The target was a DUF1902 domain-containing protein from Cyanophyceae. Its binding site combined strands, an adjoining loop and one face of a helix, and the binder was a nanobody of 116 residues.

The target sequence was: MERVVKNVSMVNPHRYKVEAFWDQDAEVWIAQSEDVAGLVTESPTLEELTLKLKQMIPELLVANHLITPNTRQSITFELTTRREEYISVA

The starting nanobody sequence was: QLQLVESGGGLVQAGGSMRLSCAASGSISRDLMGWHRQAPGKQRELVAAIFGRGTSYDDSVKGRFTISRDNTKNTVYLQMNSLKVEDTAVYYCARGDPDNQLQWYWGQGTQVTVSS

Predicted starting complex, target first:
């Protein structure tokens, strides 16, 4: 029982929610997050966005004093995406 | 060079509202813009950021503050409602790098003082 308590953070890591939406005017995916303060960024593709988020999220969490640098912590994020397209049917 | 000039600060009673404005010397339509604040003896902290239609807020201001911008006027706004004494700080308009959100260029700041 005591050993399970000592590993609670490793068993159930915090999951950071990120949402991205396609901005038609700028032709990029814009990412924002209610869980990661300060996170608002862009990328032309979801693949590039994901790589960018992997770098930016831990940097912002450190800057916000929510995690310590170099702790070898495992964190996860969930990326949800939204893209609305207009289709003309003639 | 982009210059940022803040206005709208001053004294307000707790529970009140205030709107800060930030006039930019050039186009901001494709820029990451934000507001930071610094209370006496504390580090500067991000309050809100806007890029395109995306926004981000610090937890301490969610539901009370709203960042917006008017690209035709090259102006960023911070609407602050339900103000608390803890919101007392110098507020800085800032331009950031959407690729590196640890790098910000700040204006000179405007004082907001919330009295109880």

All structures and binding effects described here were predicted by computation, and none was measured in a laboratory.

In the starting model, the nanobody's CDR2 lay against target residues Phe21, Gln32 and the stretch from Gly38 to Glu42. CDR3 met the same stretch and reached the target's helix at Lys52 and Met56. Each mutant was built from, and compared with, the best design so far, termed the reference.

The first mutant combined D99P and Q101I in CDR3. Binder Asp99 had formed a salt bridge with target Lys52, while Gln101 had hydrogen-bonded to the target's Val40 backbone and packed against its Met56. Given these changes, the mutant was expected to fall short of the reference in binding. No reliable pose emerged. Losing both polar interactions was a plausible cause, although proline may also have strained the loop.

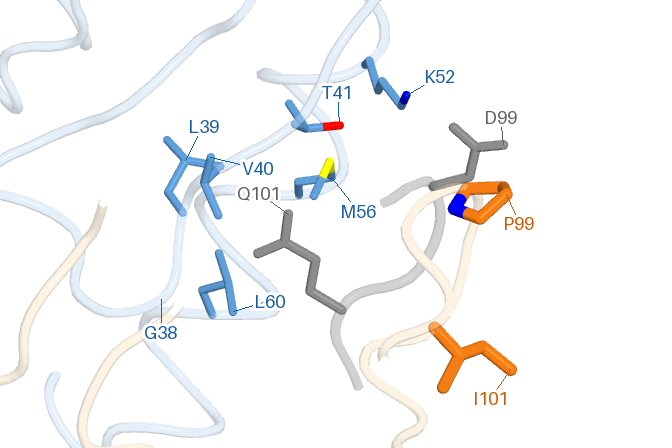
Q101I and D99P are overlaid on the earlier design's pose near target Val40, Lys52 and Met56, with old side chains in gray, new ones in orange and target residues in blue. These views use one predicted model apiece and draw its polar contacts as dashes; the description keeps to bonds found in a majority of the models.

F51N and D99N replaced binder Phe51, which rested on target Val40, Thr41 and Glu42, and the aspartate paired with target Lys52. Once both were adopted, the binder was predicted to hold the target more loosely. Its placement was uncertain, and any cost of removing the aromatic ring could not be separated from that of removing the charge.

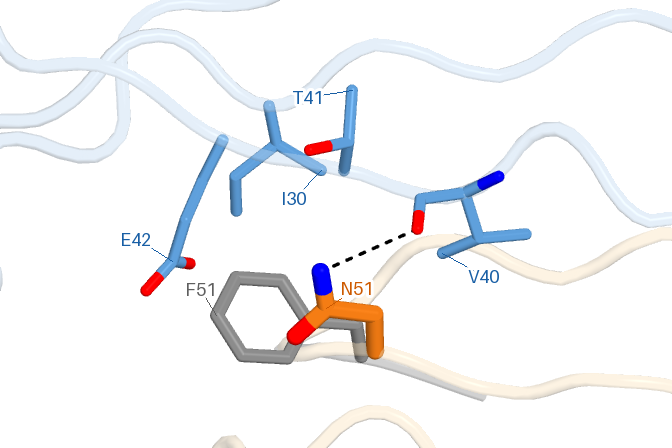
F51N is shown beside target Ile30, Val40, Thr41 and Glu42.

G52A added a methyl group to a CDR2 glycine that only grazed target Asp23 and Ile30. This mutant's modelled engagement with the target likely faded. No dependable contacts were available to explain why, but the turn may have needed a backbone shape that glycine adopts more easily.

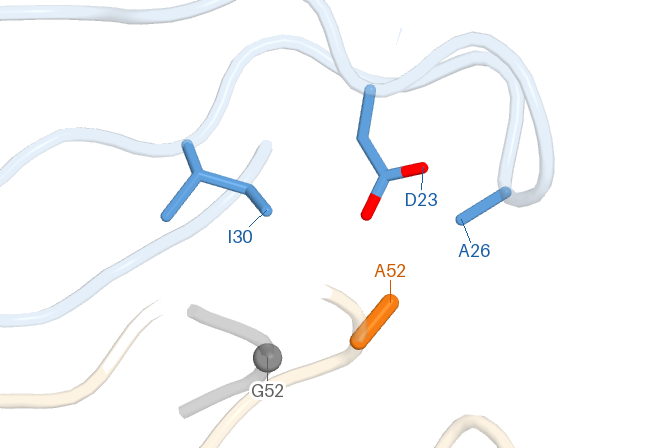
G52A is shown with target Asp23, Ala26 and Ile30.

G54V altered another CDR2 glycine, which lay just within reach of target Phe21, Ile30, Gln32 and Val40. Per the model, binding moved downward relative to the reference. The complex could not be placed with confidence; a branched side chain may have crowded the target's strands or distorted the binder's turn.

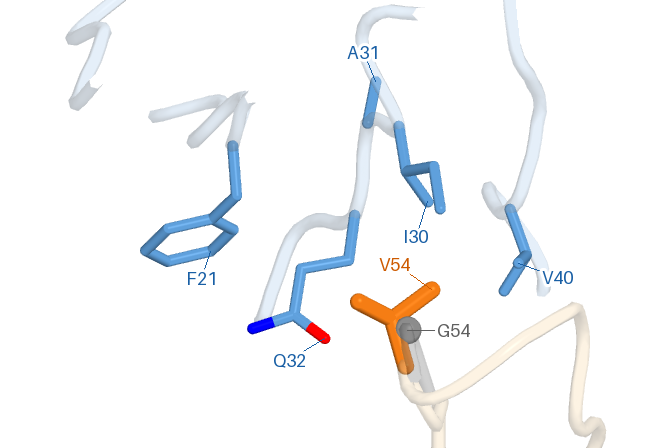
G54V is shown among target Phe21, Ile30, Gln32 and Val40.

G54A put a smaller side chain on the same glycine, while D99G removed the binder's salt bridge to target Lys52. In comparison to the reference, this mutant showed a loss of predicted affinity. It had no trustworthy pose. Even a methyl group may have been unwelcome at position 54, although the accompanying change left this unproven.

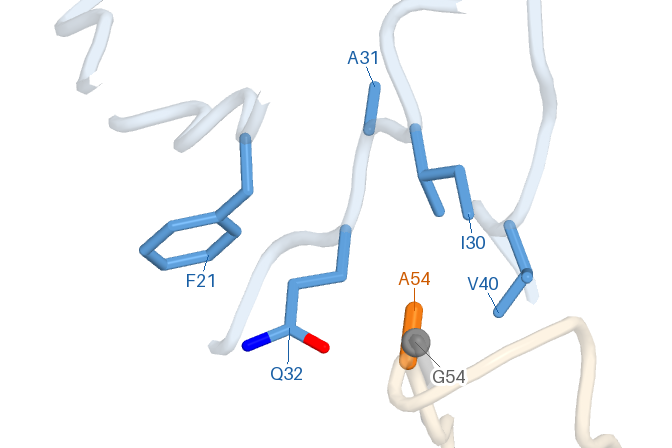
G54A is shown near target Phe21, Ile30, Gln32 and Val40.

D99G and Q101A trimmed the CDR3 side chains that had contacted target Lys52, Val40 and Met56. If both were introduced, the model indicated, binding would stay about the same, so the reference was retained. Binder Gly99 merely brushed target Thr41 and Lys52, and Ala101 settled against target Leu60. Either the original polar contacts contributed little, or the new hydrophobic contact offset their loss.

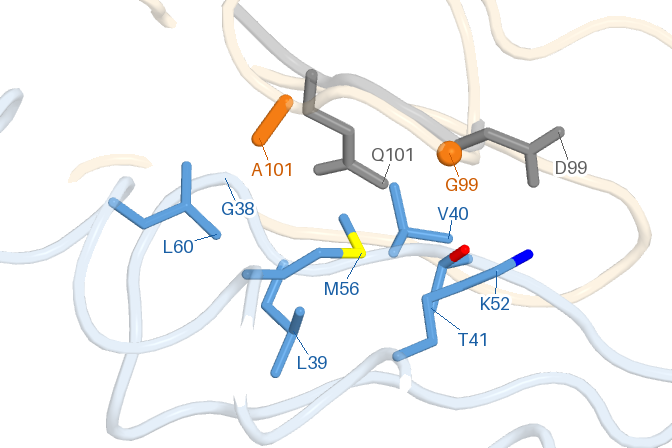
Q101A and D99G are shown with target Val40, Thr41, Lys52, Met56 and Leu60.

L32V and Q101N each shortened a side chain by one carbon. Leu32 in CDR1 had scarcely reached target Val40, while Gln101 had bonded to that residue's backbone and touched target Met56. Given this pair, the mutant was expected to far surpass the reference in binding, and it became the new reference. Binder Val32 now packed against target Val40, and Asn101 kept the backbone hydrogen bond while contacting both Met56 and Leu60 of the target. Binder Leu102 also met target Glu59 and Leu60, although Asp99 came near the like-charged target Glu42. The shorter side chains probably allowed a closer fit, but neither could be credited alone.

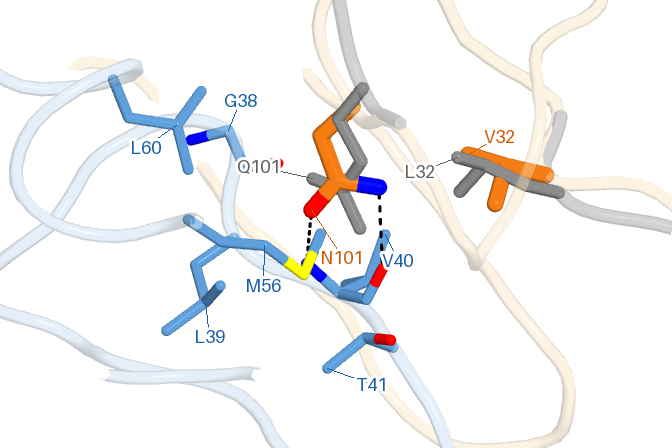
Q101N and L32V are shown with target Val40, Met56 and Leu60.

P98G and N101I replaced binder Pro98, whose backbone hydrogen-bonded to target Thr41, and the asparagine bonded to target Val40. Once these were adopted, the modelled binder held the target far more loosely. Ile101 still touched target Met56 and Leu60, but both hydrogen bonds disappeared. Binder Val32 and Phe51 also lost target Val40, with Phe51 gaining target Ile30. A more flexible loop without its polar anchors may have let the interface slip.

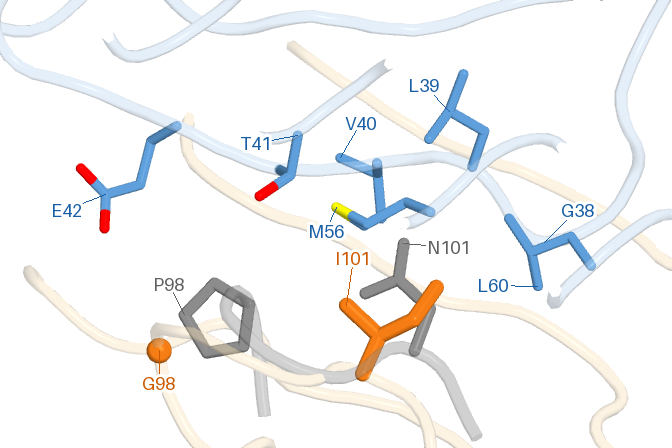
N101I and P98G are shown beside target Val40, Thr41, Met56 and Leu60.

F51Y added a hydroxyl to the binder ring that, in the reference, lay against target Val40 and Glu42. The mutant's computed engagement with the target likely intensified, and the change was carried forward. Tyr51 packed along target Val40, Thr41 and Glu42 and hydrogen-bonded to the glutamate, which was no longer close to binder Asp99. The new bond, the broader packing and the reduced repulsion could each have helped.

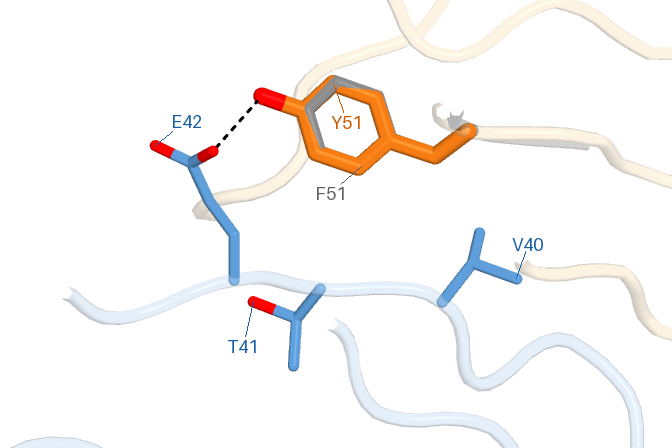
F51Y is shown against target Val40, Thr41 and Glu42.

S56R replaced a CDR2 serine that sat against target Gly38 and hydrogen-bonded to its backbone. Per the model, binding moved sharply downward from the reference. No reliable arrangement was obtained, but arginine was probably too long for a position so near the target's main chain.

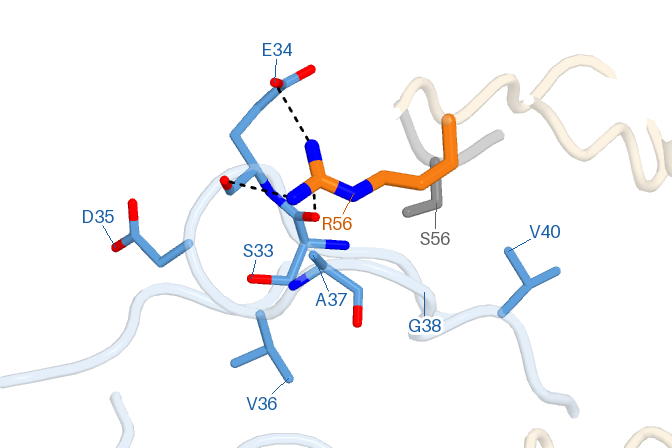
S56R is shown near target Glu34, Asp35, Val36, Ala37 and Gly38.

T55A and P98A altered binder residues whose backbones bonded to target Gln32 and Thr41, respectively. In comparison to the reference, the binder carrying them lost predicted affinity. Both backbone bonds survived, and binder Ser56 gained bonds to the main chain of target Ser33 and Val36. However, Tyr51 lost its bond to target Glu42, and Leu102 left target Leu60. The replaced residues may therefore have helped to position their neighbours.

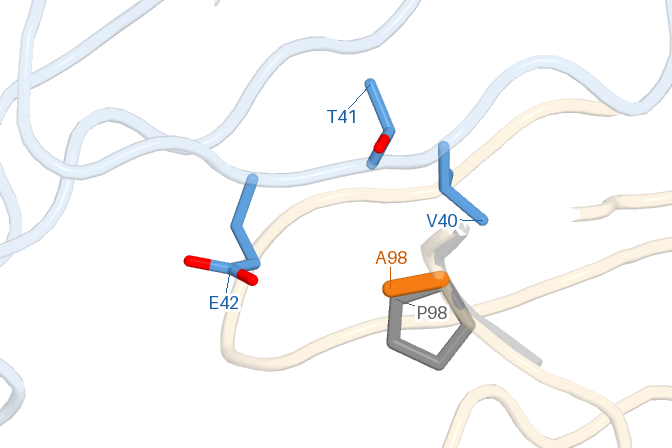
P98A is shown beside target Val40, Thr41 and Glu42.

P98S and N101Y changed the CDR3 residues bonded to target Thr41 and Val40. If both were introduced, binding was predicted to weaken greatly. Ser98 preserved its backbone bond, while Tyr101 packed against target Met56 and Glu59 and bonded to the latter instead of Val40. The binder also lost the packing of Val32 on target Val40 and of Asp99 on target Lys52, along with the Tyr51 hydrogen bond. A new bond to the helix apparently could not repay this wider disruption.

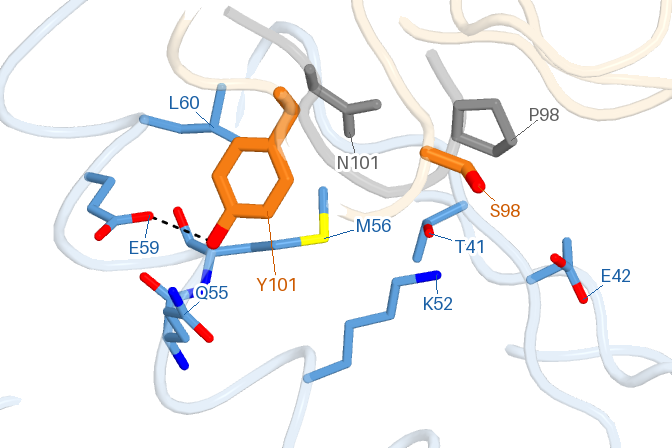
N101Y and P98S are shown with target Thr41, Lys52, Met56 and Glu59.

N101V alone exchanged the binder amide bonded to target Val40 for a nonpolar group of similar size. Given this change, the mutant was expected to bind less well than the reference. Val101 retained contact with target Met56 and Leu60, but the hydrogen bond was gone and binder Leu102 no longer touched Leu60. This suggested that, in this reference, asparagine supplied something that packing alone did not.

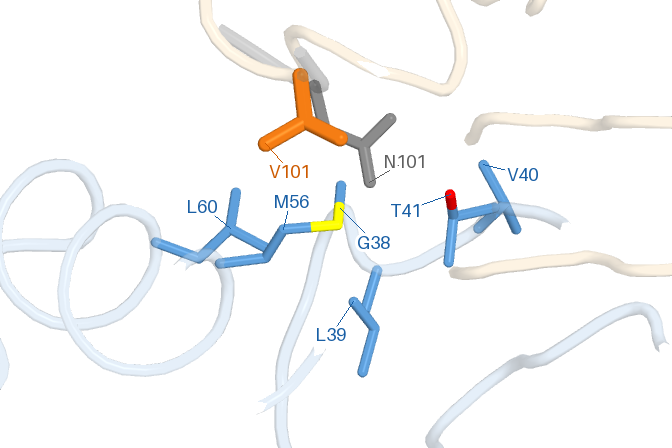
N101V is shown near target Val40, Met56 and Leu60.

Y51L and T55V replaced the binder tyrosine bonded to target Glu42 and the threonine whose backbone bonded to target Gln32. Once they were adopted, the binder was predicted to hold the target more tightly, and this mutant became the reference. Leu51 covered target Val40, Thr41 and Glu42 without a hydrogen bond, and Val55 kept the backbone bond. The tyrosine hydroxyl thus seemed dispensable, although the contacts explained neither the gain nor which change produced it.

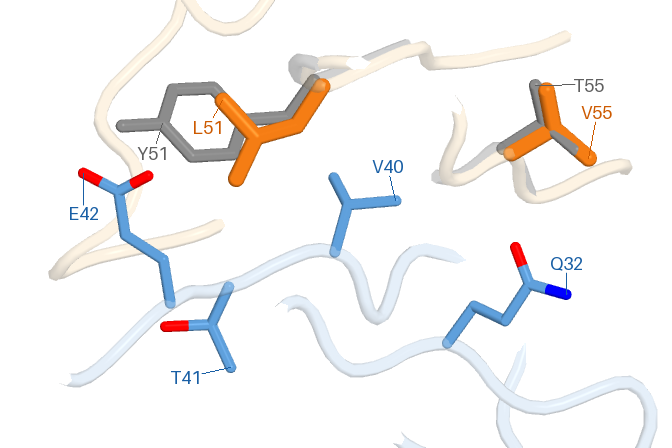
Y51L and T55V are shown with target Gln32, Val40, Thr41 and Glu42.

V32E and S56V altered the binder valine resting on target Val40 and the serine bonded to target Gly38. The mutant's modelled engagement likely faded severely, and its pose was unresolved. A charge beside a hydrophobic side chain and the removal of a bonding hydroxyl were both plausible causes.

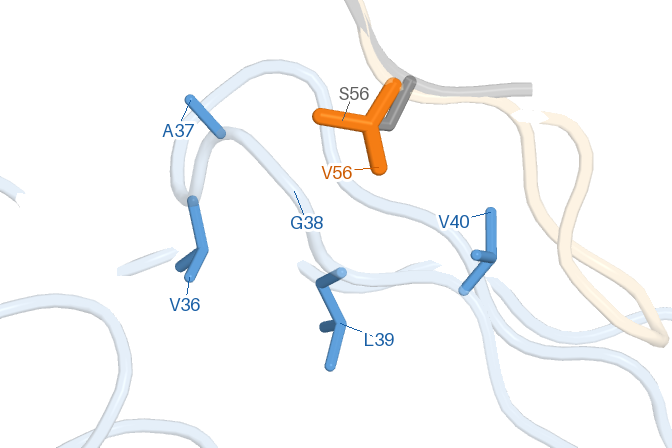
S56V is overlaid on the earlier design's pose beside target Ala37, Gly38 and Leu39.

R53M and V55L changed binder Arg53, which lay against target Phe21, and Val55, whose backbone bonded to target Gln32. Per the model, binding moved neither up nor down, and the reference stood. Met53 and Leu55 reproduced those contacts. Arginine probably contributed through its flexible aliphatic stem more than its charge, while the backbone bond needed no particular side chain.

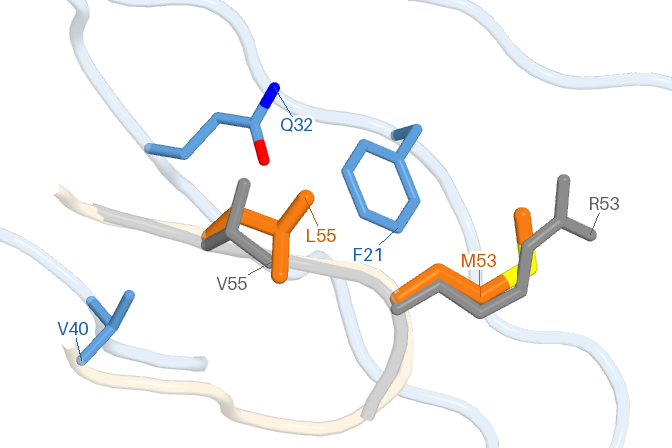
R53M and V55L are shown near target Phe21, Gln32 and Val40.

G54E and P98A replaced the binder glycine skimming the target's strands and the proline bonded to target Thr41. In comparison to the reference, the mutant showed a large loss of computed affinity. Ala98 kept its backbone bond, and Glu54 packed against target Phe21, Ile30 and Gln32. Further contacts appeared, including binder Arg30 with target Ala26, but Arg53 lost target Phe21 and Val55 lost its bond to target Gln32. Glutamate may have displaced its neighbours, consistent with the other substitutions at position 54, though P98A could have contributed.

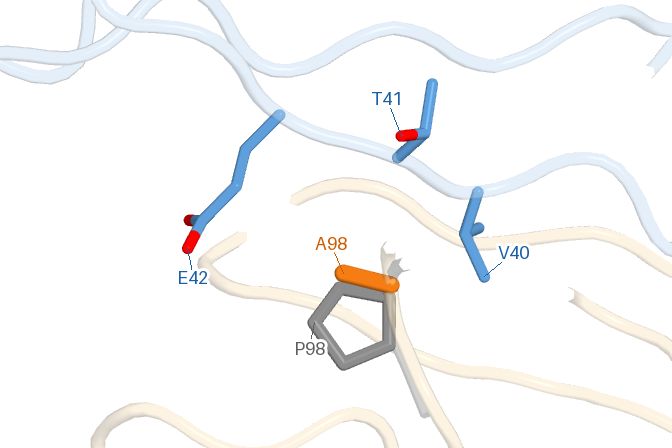
P98A is shown with target Val40, Thr41 and Glu42.

R53W placed a bulky aromatic group where the binder's arginine had touched target Phe21. If it was introduced, binding was expected to weaken markedly. The model gave no dependable pose. Since methionine had been tolerated, the rigid bulk of tryptophan seemed a likelier cause than the missing charge.

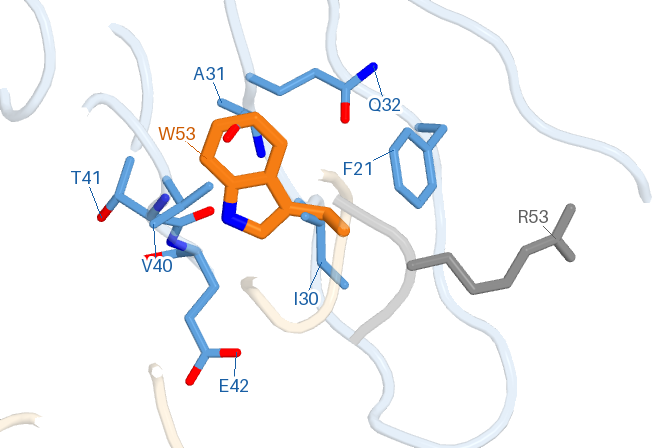
R53W is overlaid on the earlier design's pose near target Phe21, Ile30 and Gln32.

S56W enlarged the binder serine bonded to the backbone of target Gly38. Given this change, the mutant was expected to fall far short of the reference in binding. Trp56 lay against target Ala37 and Gly38 without the hydrogen bond. Binder Val32 also left target Val40, and framework Lys62 lost its bond to the backbone of target Glu34. Together with the arginine and valine mutants, this suggested a need for a small polar side chain.

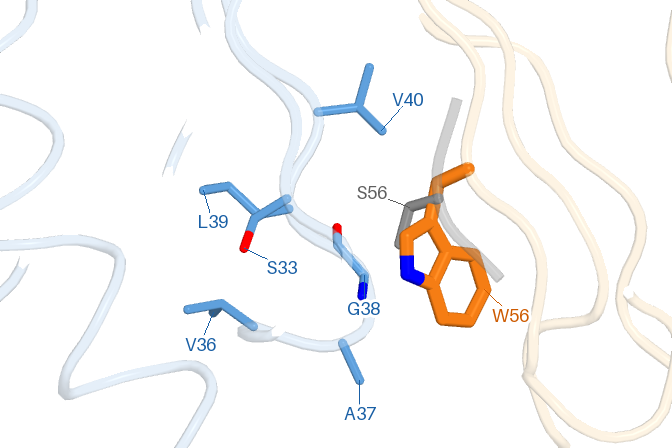
S56W is shown beside target Val36, Ala37 and Gly38.

The best design overall was the mutant that introduced Y51L and T55V. It differed from the start by L32V, F51L, T55V and Q101N, was predicted to bind far better, and had a confidently modelled interface.

Its sequence was: QLQLVESGGGLVQAGGSMRLSCAASGSISRDVMGWHRQAPGKQRELVAAILGRGVSYDDSVKGRFTISRDNTKNTVYLQMNSLKVEDTAVYYCARGDPDNNLQWYWGQGTQVTVSS

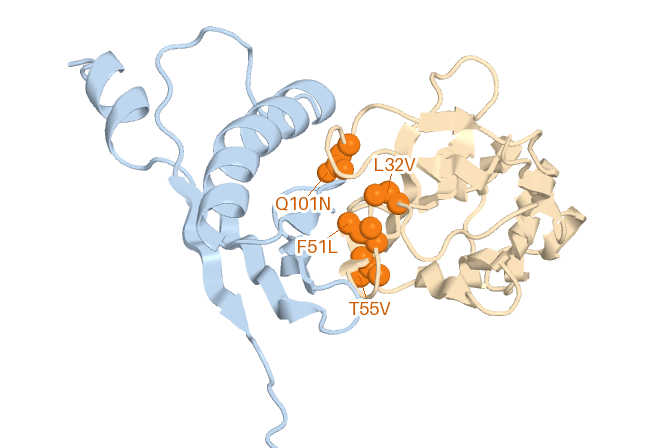
The final complex is shown with the target in pale blue, the binder in pale orange and the side chains that differ from the start as orange spheres.

Taken together, the predictions favored a close fit of compact side chains around target Gly38 to Glu42. Binder Val32 and Leu51 supplied hydrophobic packing on target Val40, with tyrosine also serving at position 51. Short polar residues, Ser56 and Asn101, bonded to the target backbone at Gly38 and Val40, and Asn101 and Leu102 together covered Met56, Leu60 and Ala63 on the target's helix. Binder positions 55 and 98 made backbone bonds to target Gln32 and Thr41. Valine or leucine suited the former, and proline was the safest choice at the latter, although it was never changed alone. A long, flexible side chain at binder position 53 suited target Phe21, whereas the salt bridge from Asp99 to target Lys52 was retained without being shown to be essential.

The predictions disfavored replacing binder Gly52 or Gly54, placing tryptophan at position 53, enlarging Ser56, or exchanging Asn101 for a nonpolar or aromatic residue. New contacts from larger side chains were a poor trade wherever they displaced the existing backbone hydrogen bonds.